# Variants of a minibinder against a Lentzea DUF3291 domain-containing protein

The target is a DUF3291 domain-containing protein from Lentzea.

Target sequence: MSEWGMGDFQLAQANITIGRWSFDHPRMRGFTNRIDPVNDLAHRAPGFVWRPSAEQAMADLRALGRDPWREAFNMSVWESVEALWEFTFSGVHLEAVKLSARWFDPETAADVMWWVPAGYRPTVGEGLAKLDLVRANGPTADGFTFRRRFPPPDFLE

Starting binder sequence: SGGFDLFDRAVELARRAIEAESEEEKRELLRRIAEVLERAPKGDFVLWMFRSLAAAIKRGAPKEDLRELLEVIKELIEEARERERARERARAGA

This is the structural model for those sequences.
Amino acid sequence: MSEWGMGDFQLAQANITIGRWSFDHPRMRGFTNRIDPVNDLAHRAPGFVWRPSAEQAMADLRALGRDPWREAFNMSVWESVEALWEFTFSGVHLEAVKLSARWFDPETAADVMWWVPAGYRPTVGEGLAKLDLVRANGPTADGFTFRRRFPPPDFLE
Amino acid sequence: SGGFDLFDRAVELARRAIEAESEEEKRELLRRIAEVLERAPKGDFVLWMFRSLAAAIKRGAPKEDLRELLEVIKELIEEARERERARERARAGA
């Protein structure tokens, strides 16, 4: 009998915050200058799988009636919760963490994780729906946070 | 004052963890920080910053950088506290 494991599923994550100014505003320069270096670190991080291109994510947000020049929406796919944790809290970009309160409204921050089949690439609309799901229901197997993590669906059987 | 008491506890634990002399003491303080933060409101920007600080402490980042991040966290907590007081005043004046 063949065995199954974590390799059948990958972890998607999304987060959103609202900038205090439009991203082309001079006060947001420190944030926007750090986007490429942070994305480069993510792409080299152990367990990184995929993220949408910035251009496609902005276009998708706009098509959904959102403002990609104020809404910092991020989405990516990882091999595991642990891989995402190590990247998210690595501290290699501590200066960006220290300055983020200057750039973003803390009360607008939200995040979510959910399992997808290996090779699946969620859309921006799916990520936004997952953010809505966890806001409405709190963490569940269908959408959760680092505070309350859930295993892939095949472990729940 | 609900969630603010938890953040005040986390700040004190973090201050001690930054200055800890032994790995055993640091590890215990980080465990206690994690326990406190599990009870904090989810999705909180401050929670993200605390977890980033805890990870940086564990990794052994320069103490000055850790102290600076802790000060930013403290400022955010006070800012959130003032917003809540302002909401209460507005409600009382309506």
């Amino acid at each position: 009998m063949s065995e199954w494991g974590m390799g059948d599923f990958q972890l998607a994550q999304a987060n959103i915050t609202i900038g205090r100014w439009s991203f082309d505003h001079p006060r947001m320069r420190g944030f926007t200058n750090r986007i490429d270096p942070v994305n480069d670190l993510a792409h080299r991080a152990p367990g990184f799988v995929w993220r949408p291109s910035a251009e496609q994510a902005m276009a998708d947000l706009r098509a959904l009636g959102r403002d990609p020049w104020r809404e910092a929406f991020n989405m990516s796919v990882w091999e595991s919760v642990e891989a995402l944790w190590e990247f998210t809290f690595s501290g290699v970009h501590l200066e960006a963490v220290k300055l983020s309160a200057r750039w973003f409204d803390p009360e607008t921050a939200a995040d979510v994780m959910w399992w997808v089949p290996a090779g699946y690439r969620p859309t921006v609309g799916e990520g936004l729906a997952k953010l809505d799901l966890v806001r409405a229901n709190g963490p569940t197997a269908d959408g959760f946070t680092f505070r309350r993590r859930f295993p892939p669906p095949d472990f729940l059987e | 004052s609900g969630g603010f008491d938890l953040f005040d506890r986390a700040v004190e634990l973090a201050r001690r963890a930054i200055e800890a002399e032994s790995e055993e003491e640091k590890r215990e303080l980080l465990r206690r920080i994690a326990e406190v933060l599990e009870r904090a409101p989810k999705g909180d920007f401050v929670l993200w910053m605390f977890r980033s600080l805890a990870a940086a402490i564990k990794r052994g980042a320069p103490k000055e950088d850790l102290r600076e991040l802790l000060e930013v966290i403290k400022e955010l907590i006070e800012e959130a506290r003032e917003r809540e007081r302002a909401r209460e005043r507005a409600r009382a004046g309506a």

Every structure and every effect on binding described here was predicted by computation rather than measured.

## Round 1: Gly43Tyr

Gly43Tyr was computed to be unfavorable relative to the starting design, the first reference. This binder loop glycine had only grazed target Ala109, and the variant could not be placed reliably on the target. The loop may have needed glycine's flexibility or small size in this setting.

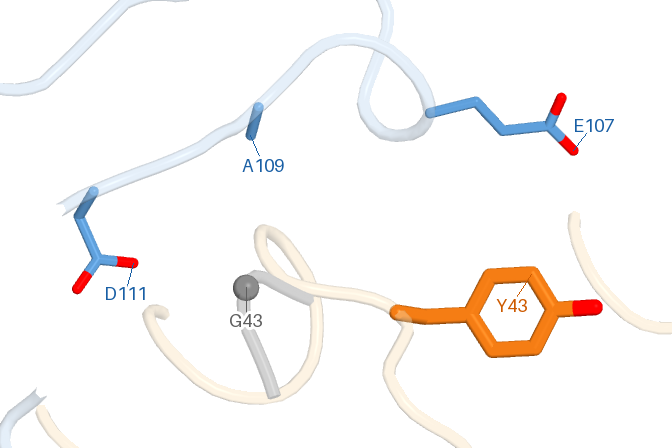
Gly43Tyr overlaid on the earlier pose, with the old residue gray, the new one orange, and target Glu107, Ala109 and Asp111 blue. These views use one predicted model apiece and draw its polar contacts as dashes; the discussion ignores those that don't recur across predictions.

## Round 2: Lys42Ile + Arg59Gln + Glu68Arg

Predicted binding was weaker with Lys42Ile + Arg59Gln + Glu68Arg. In the reference, loop residue Lys42 brushed target Arg147, Arg59 in helix 3 hydrogen-bonded to the backbone of target Ser90, and Glu68 in helix 4 formed a salt bridge with target Lys98. The variant had no dependable pose. Reversing the charge beside Lys98 was a plausible cost, though it was not tested alone.

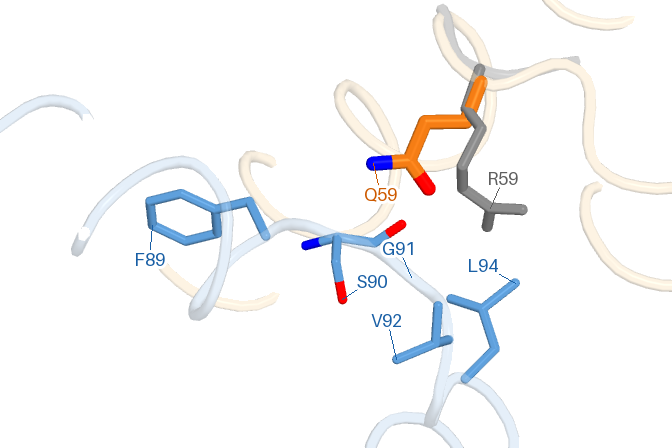
Arg59Gln overlaid on the earlier pose, near target Phe89, Ser90 and Val92.

## Round 3: Gly43Asn + Met49Leu + Arg51Met

Gly43Asn + Met49Leu + Arg51Met left predicted binding about the same and was not kept. Binder Asn43 found no lasting contact. In helix 3, Leu49 only skimmed target Val97, against which methionine had packed, while Met51 kept target Phe89 and exchanged Trp85 for Phe146. Binder Trp48 and Ser52 also lost some packing, so gains and losses may have cancelled.

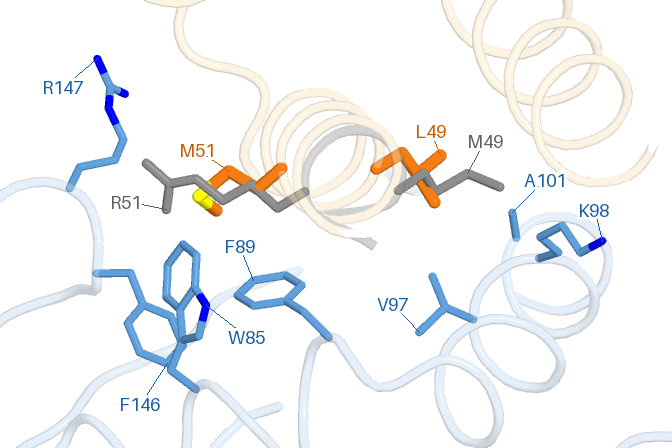
Arg51Met and Met49Leu with target Trp85, Phe89, Val97 and Phe146.

## Round 4: Ala56Val

Ala56Val was expected to reduce affinity. The alanine in binder helix 3 had rested against target Leu94, and with valine no reliable complex emerged. A branched side chain may have been too bulky for so close an approach.

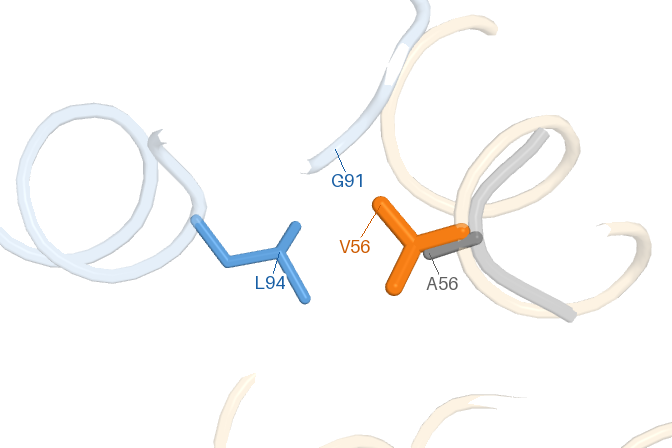
Ala56Val overlaid on the earlier pose, beside target Gly91 and Leu94.

## Round 5: Leu76Val

With Leu76Val, predicted binding was much stronger, and the variant became the reference. Leucine in binder helix 4 had contacted target Ala101, whereas valine met Pro106. Binder Phe45 also reached target Thr17, and binder Trp48 hydrogen-bonded to the backbone of target Thr88, although binder Ala55 and Arg59 lost contacts. The shorter side chain may have let the helices settle more comfortably against the target.

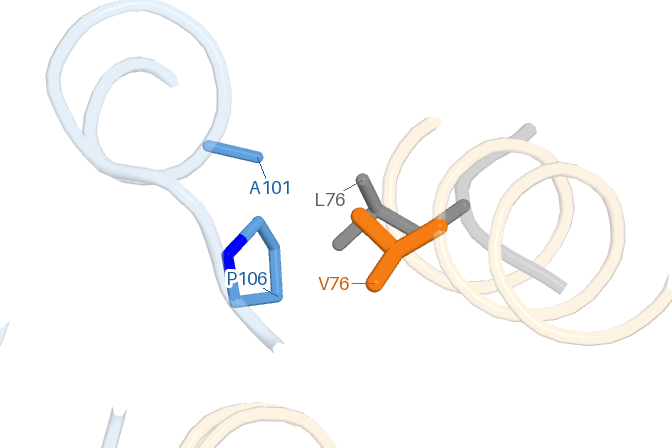
Leu76Val with target Ala101 and Pro106.

## Round 6: Leu47Tyr + Ser52Leu + Ala56Leu

The combination Leu47Tyr + Ser52Leu + Ala56Leu was computed to be highly unfavorable. The original helix 3 residues had packed against target Arg147, Val97 and Leu94, respectively, and the variant's placement was uncertain. Every mutation added bulk, suggesting crowding as with Ala56Val, but none could be singled out.

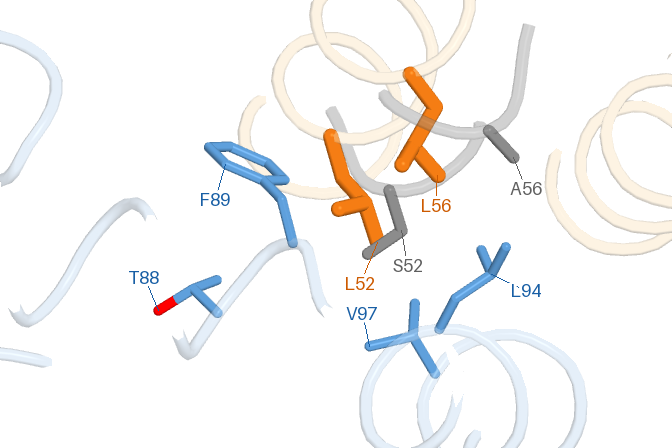
Ser52Leu and Ala56Leu with target Phe89, Leu94 and Val97.

## Round 7: Asp44Leu + Phe45Ser + Ser52Asp

Asp44Leu + Phe45Ser + Ser52Asp was expected to hurt badly. In the reference's helix 3, Asp44 paired with target Arg147, Phe45 nestled among target Thr17, Ser100, Ala101, Pro106 and Ala109, and Ser52 lay against target Val97. No trustworthy pose remained. Removing the aromatic ring, breaking the salt bridge or putting a charge beside valine could each have contributed.

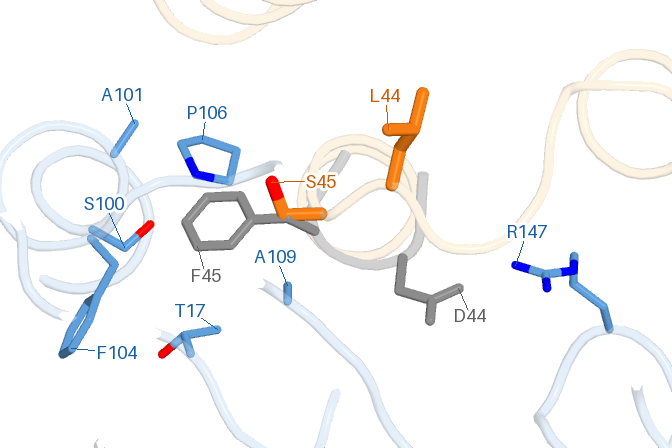
Phe45Ser and Asp44Leu overlaid on the earlier pose, with target Ala101, Pro106, Ala109 and Arg147.

## Round 8: Leu47Asp

Leu47Asp was computed to be neutral, so the reference stood. Leucine's packing against target Arg147 gave way to a salt bridge, and the backbone of binder Leu37 gained a hydrogen bond to the same arginine. Binder Asp44 lost its own bridge to it, suggesting that one acidic partner had simply replaced another.

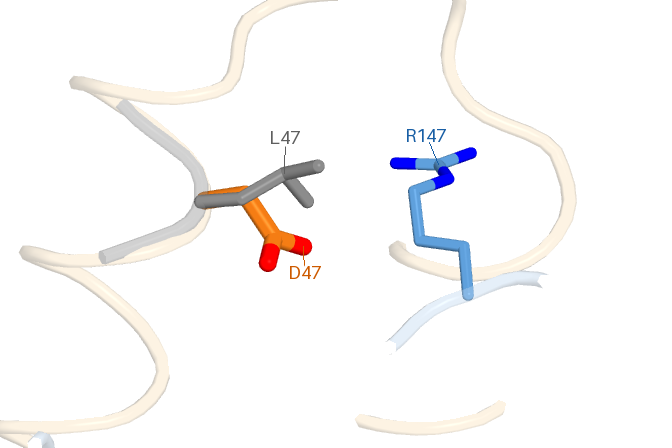
Leu47Asp with target Arg147.

## Round 9: Ala40Glu + Asp44Tyr + Phe45Ser

Predicted binding was far weaker for Ala40Glu + Asp44Tyr + Phe45Ser. Binder loop residue Ala40 had lightly touched target Arg147, and Asp44 had paired with it, but neither replacement held a contact. The binder adopted another pose, with Ser45 hydrogen-bonded to target Arg149. Both variants containing Phe45Ser fared poorly, which pointed to the ring as an anchor without isolating its role.

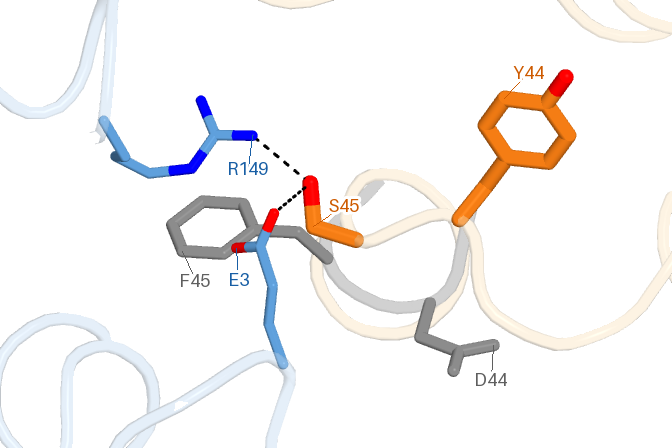
Phe45Ser and Asp44Tyr near target Glu3 and Arg149, with the old binder overlaid on the new pose.

## Round 10: Arg51Lys

Arg51Lys was expected to reduce affinity sharply. Like arginine, lysine lay against target Trp85 and Phe89. Elsewhere, binder Asp44 lost its salt bridge to target Arg147, and binder Trp48 lost its hydrogen bond to target Thr88. Keeping the positive charge was evidently not enough, and the local contacts did not explain so large an effect.

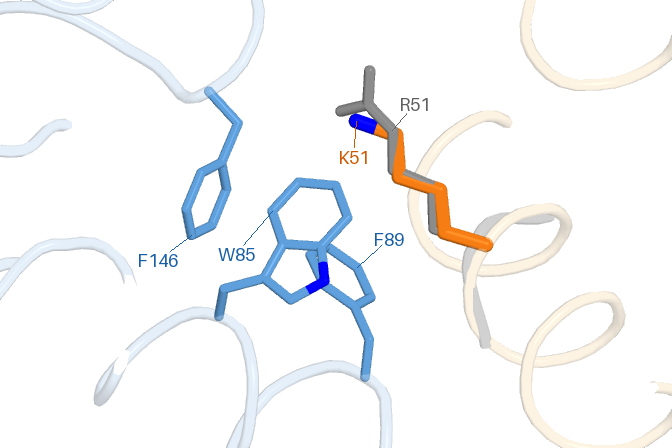
Arg51Lys with target Trp85, Phe89 and Phe146.

## Round 11: Trp48Ile

Trp48Ile was computed to be strongly unfavorable. The tryptophan in binder helix 3 had covered target Phe89, Val97 and Ser100 while hydrogen-bonding to the backbone of Thr88. Isoleucine instead met target Glu82 in a different pose. The broad indole ring probably held the binder in place in a way that a smaller aliphatic group could not.

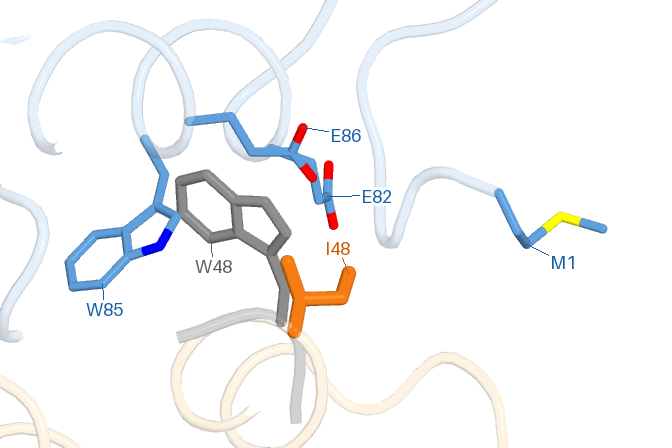
Trp48Ile near target Glu82, Trp85 and Glu86, with the old binder overlaid on the new pose.

## Round 12: Ala80Leu

Ala80Leu was expected to enhance affinity and joined Leu76Val in the reference. Alanine in binder helix 4 had scarcely reached target Glu107, whereas leucine packed against both it and Pro106. The backbone of binder Pro41 gained a hydrogen bond to target Arg147. The added nonpolar contact apparently helped outweigh the loss of the same polar links from binder Asp44 and Trp48 that Arg51Lys had lost.

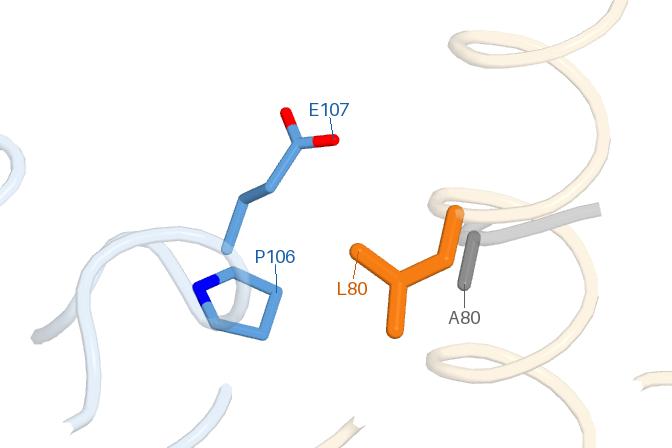
Ala80Leu with target Pro106 and Glu107.

## Round 13: Glu38Gln + Gly43Tyr + Leu47Asp

Together, Glu38Gln + Gly43Tyr + Leu47Asp were expected to help, and all three entered the reference. Binder positions 38 and 47 had been only marginally in touch with target Arg147. Now Gln38 in helix 2 packed against it and hydrogen-bonded to its backbone, Asp47 formed a salt bridge with it, and binder Leu37 and Lys42 engaged it too. Tyr43 merely grazed target Glu107 and Arg147.

Surrounding the arginine more fully was a likely source of the gain. On earlier references, Gly43Tyr alone had been computed to be unfavorable and Leu47Asp neutral, but that did not establish Glu38Gln as the cause.

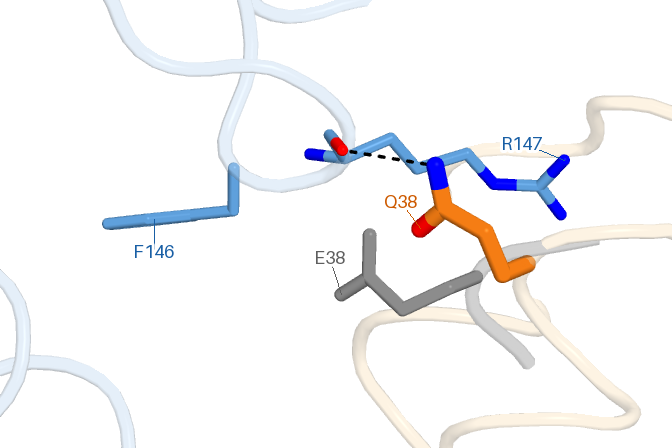
Glu38Gln with target Phe146 and Arg147.

## Round 14: Gln38Met

Predicted binding was essentially unchanged by Gln38Met, and glutamine stayed. Methionine preserved the packing against target Arg147 but gave up the hydrogen bond to its backbone, suggesting that this bond was dispensable.

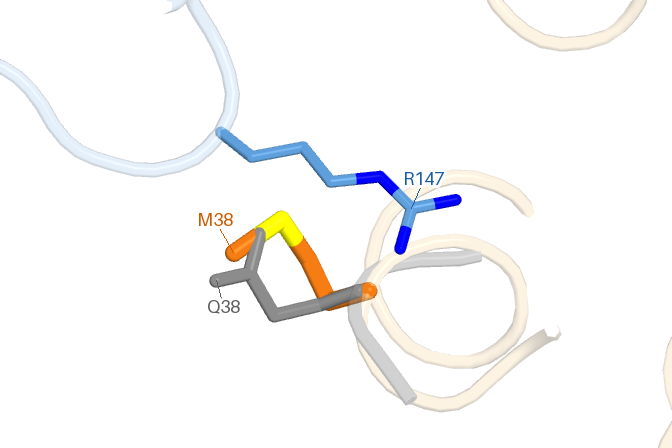
Gln38Met with target Arg147.

## Round 15: Arg51Glu

Arg51Glu was expected neither to help nor to hurt and was not carried forward. Glutamate still lay against target Trp85 and Phe89, added a hydrogen bond to Trp85, and removed a positive charge near target Arg147. Losses elsewhere, including the salt bridge from binder Asp65 to target Lys98, may have offset these gains. Position 51 thus seemed not to require a positive charge.

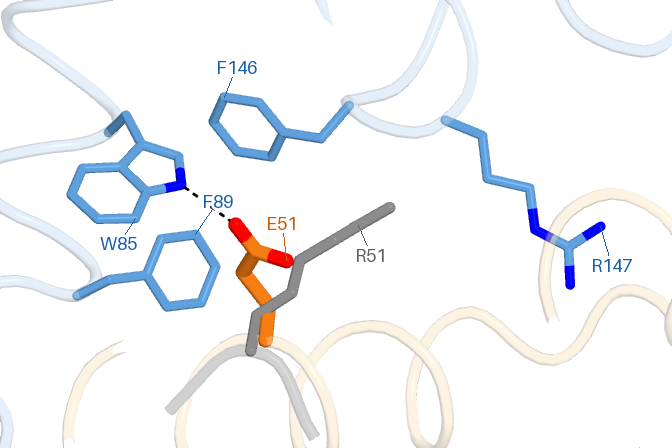
Arg51Glu with target Trp85, Phe89 and Arg147.

## Round 16: Pro41Glu + Val72Glu + Arg83His

Pro41Glu + Val72Glu + Arg83His gave weaker predicted binding. Binder loop position 41 lost its backbone hydrogen bond to target Arg147. In helix 4, Glu72 packed against target Lys98 as valine had, without forming a salt bridge. His83 offered a hydrogen bond to target Glu107 in place of arginine's salt bridges to Asp105 and Glu107. A shorter, mostly neutral histidine probably suited that acidic patch less well, though the loop change could also have been responsible.

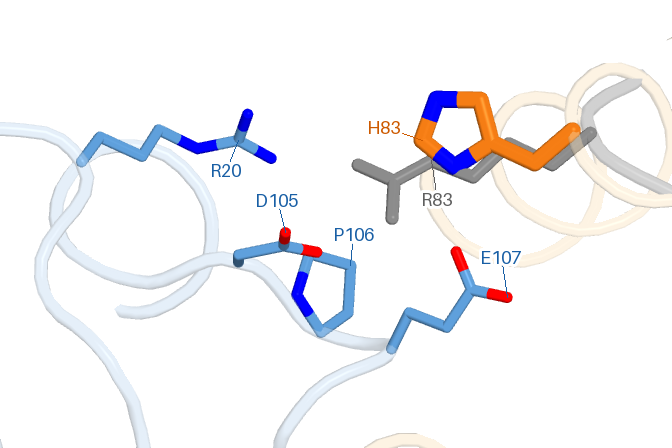
Arg83His with target Arg20, Asp105, Pro106 and Glu107.

## The final design

The best design came from round 13 and carried Glu38Gln + Gly43Tyr + Leu47Asp + Leu76Val + Ala80Leu. Its interface was modelled with confidence, and its predicted binding was much stronger than that of the start.

Final binder sequence: SGGFDLFDRAVELARRAIEAESEEEKRELLRRIAEVLQRAPKYDFVDWMFRSLAAAIKRGAPKEDLRELLEVIKEVIEELRERERARERARAGA

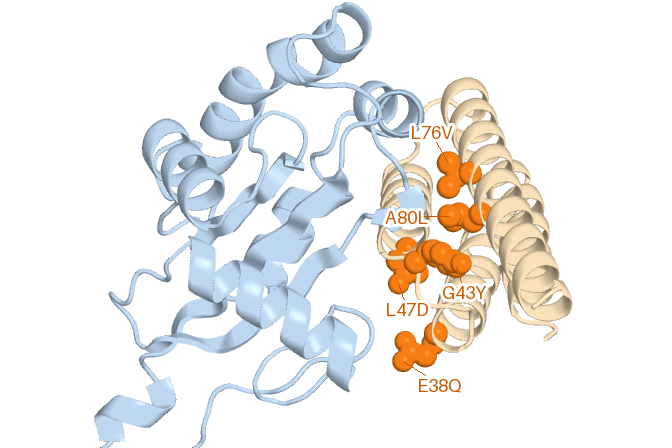
The final complex, with the target pale blue, the binder pale orange, and side chains that differ from the start as orange spheres.

## What this target wants from a binder

The predictions favored aromatic anchors on binder helix 3: Trp48 against target Phe89 and Val97 and, on less direct evidence, Phe45 against target Ala101 and Pro106. On helix 4, they preferred valine at 76 and leucine at 80, both meeting target Pro106. Around this core, they favored enclosing target Arg147 with binder Asp47, glutamine or methionine at 38, and the loop backbone, while keeping binder Arg83 by target Asp105 and Glu107, and binder Glu68 by target Lys98.

The predictions argued against shrinking the aromatic anchors, adding bulk at binder position 56 and probably 52, and placing lysine at 51, where arginine and glutamate were both acceptable.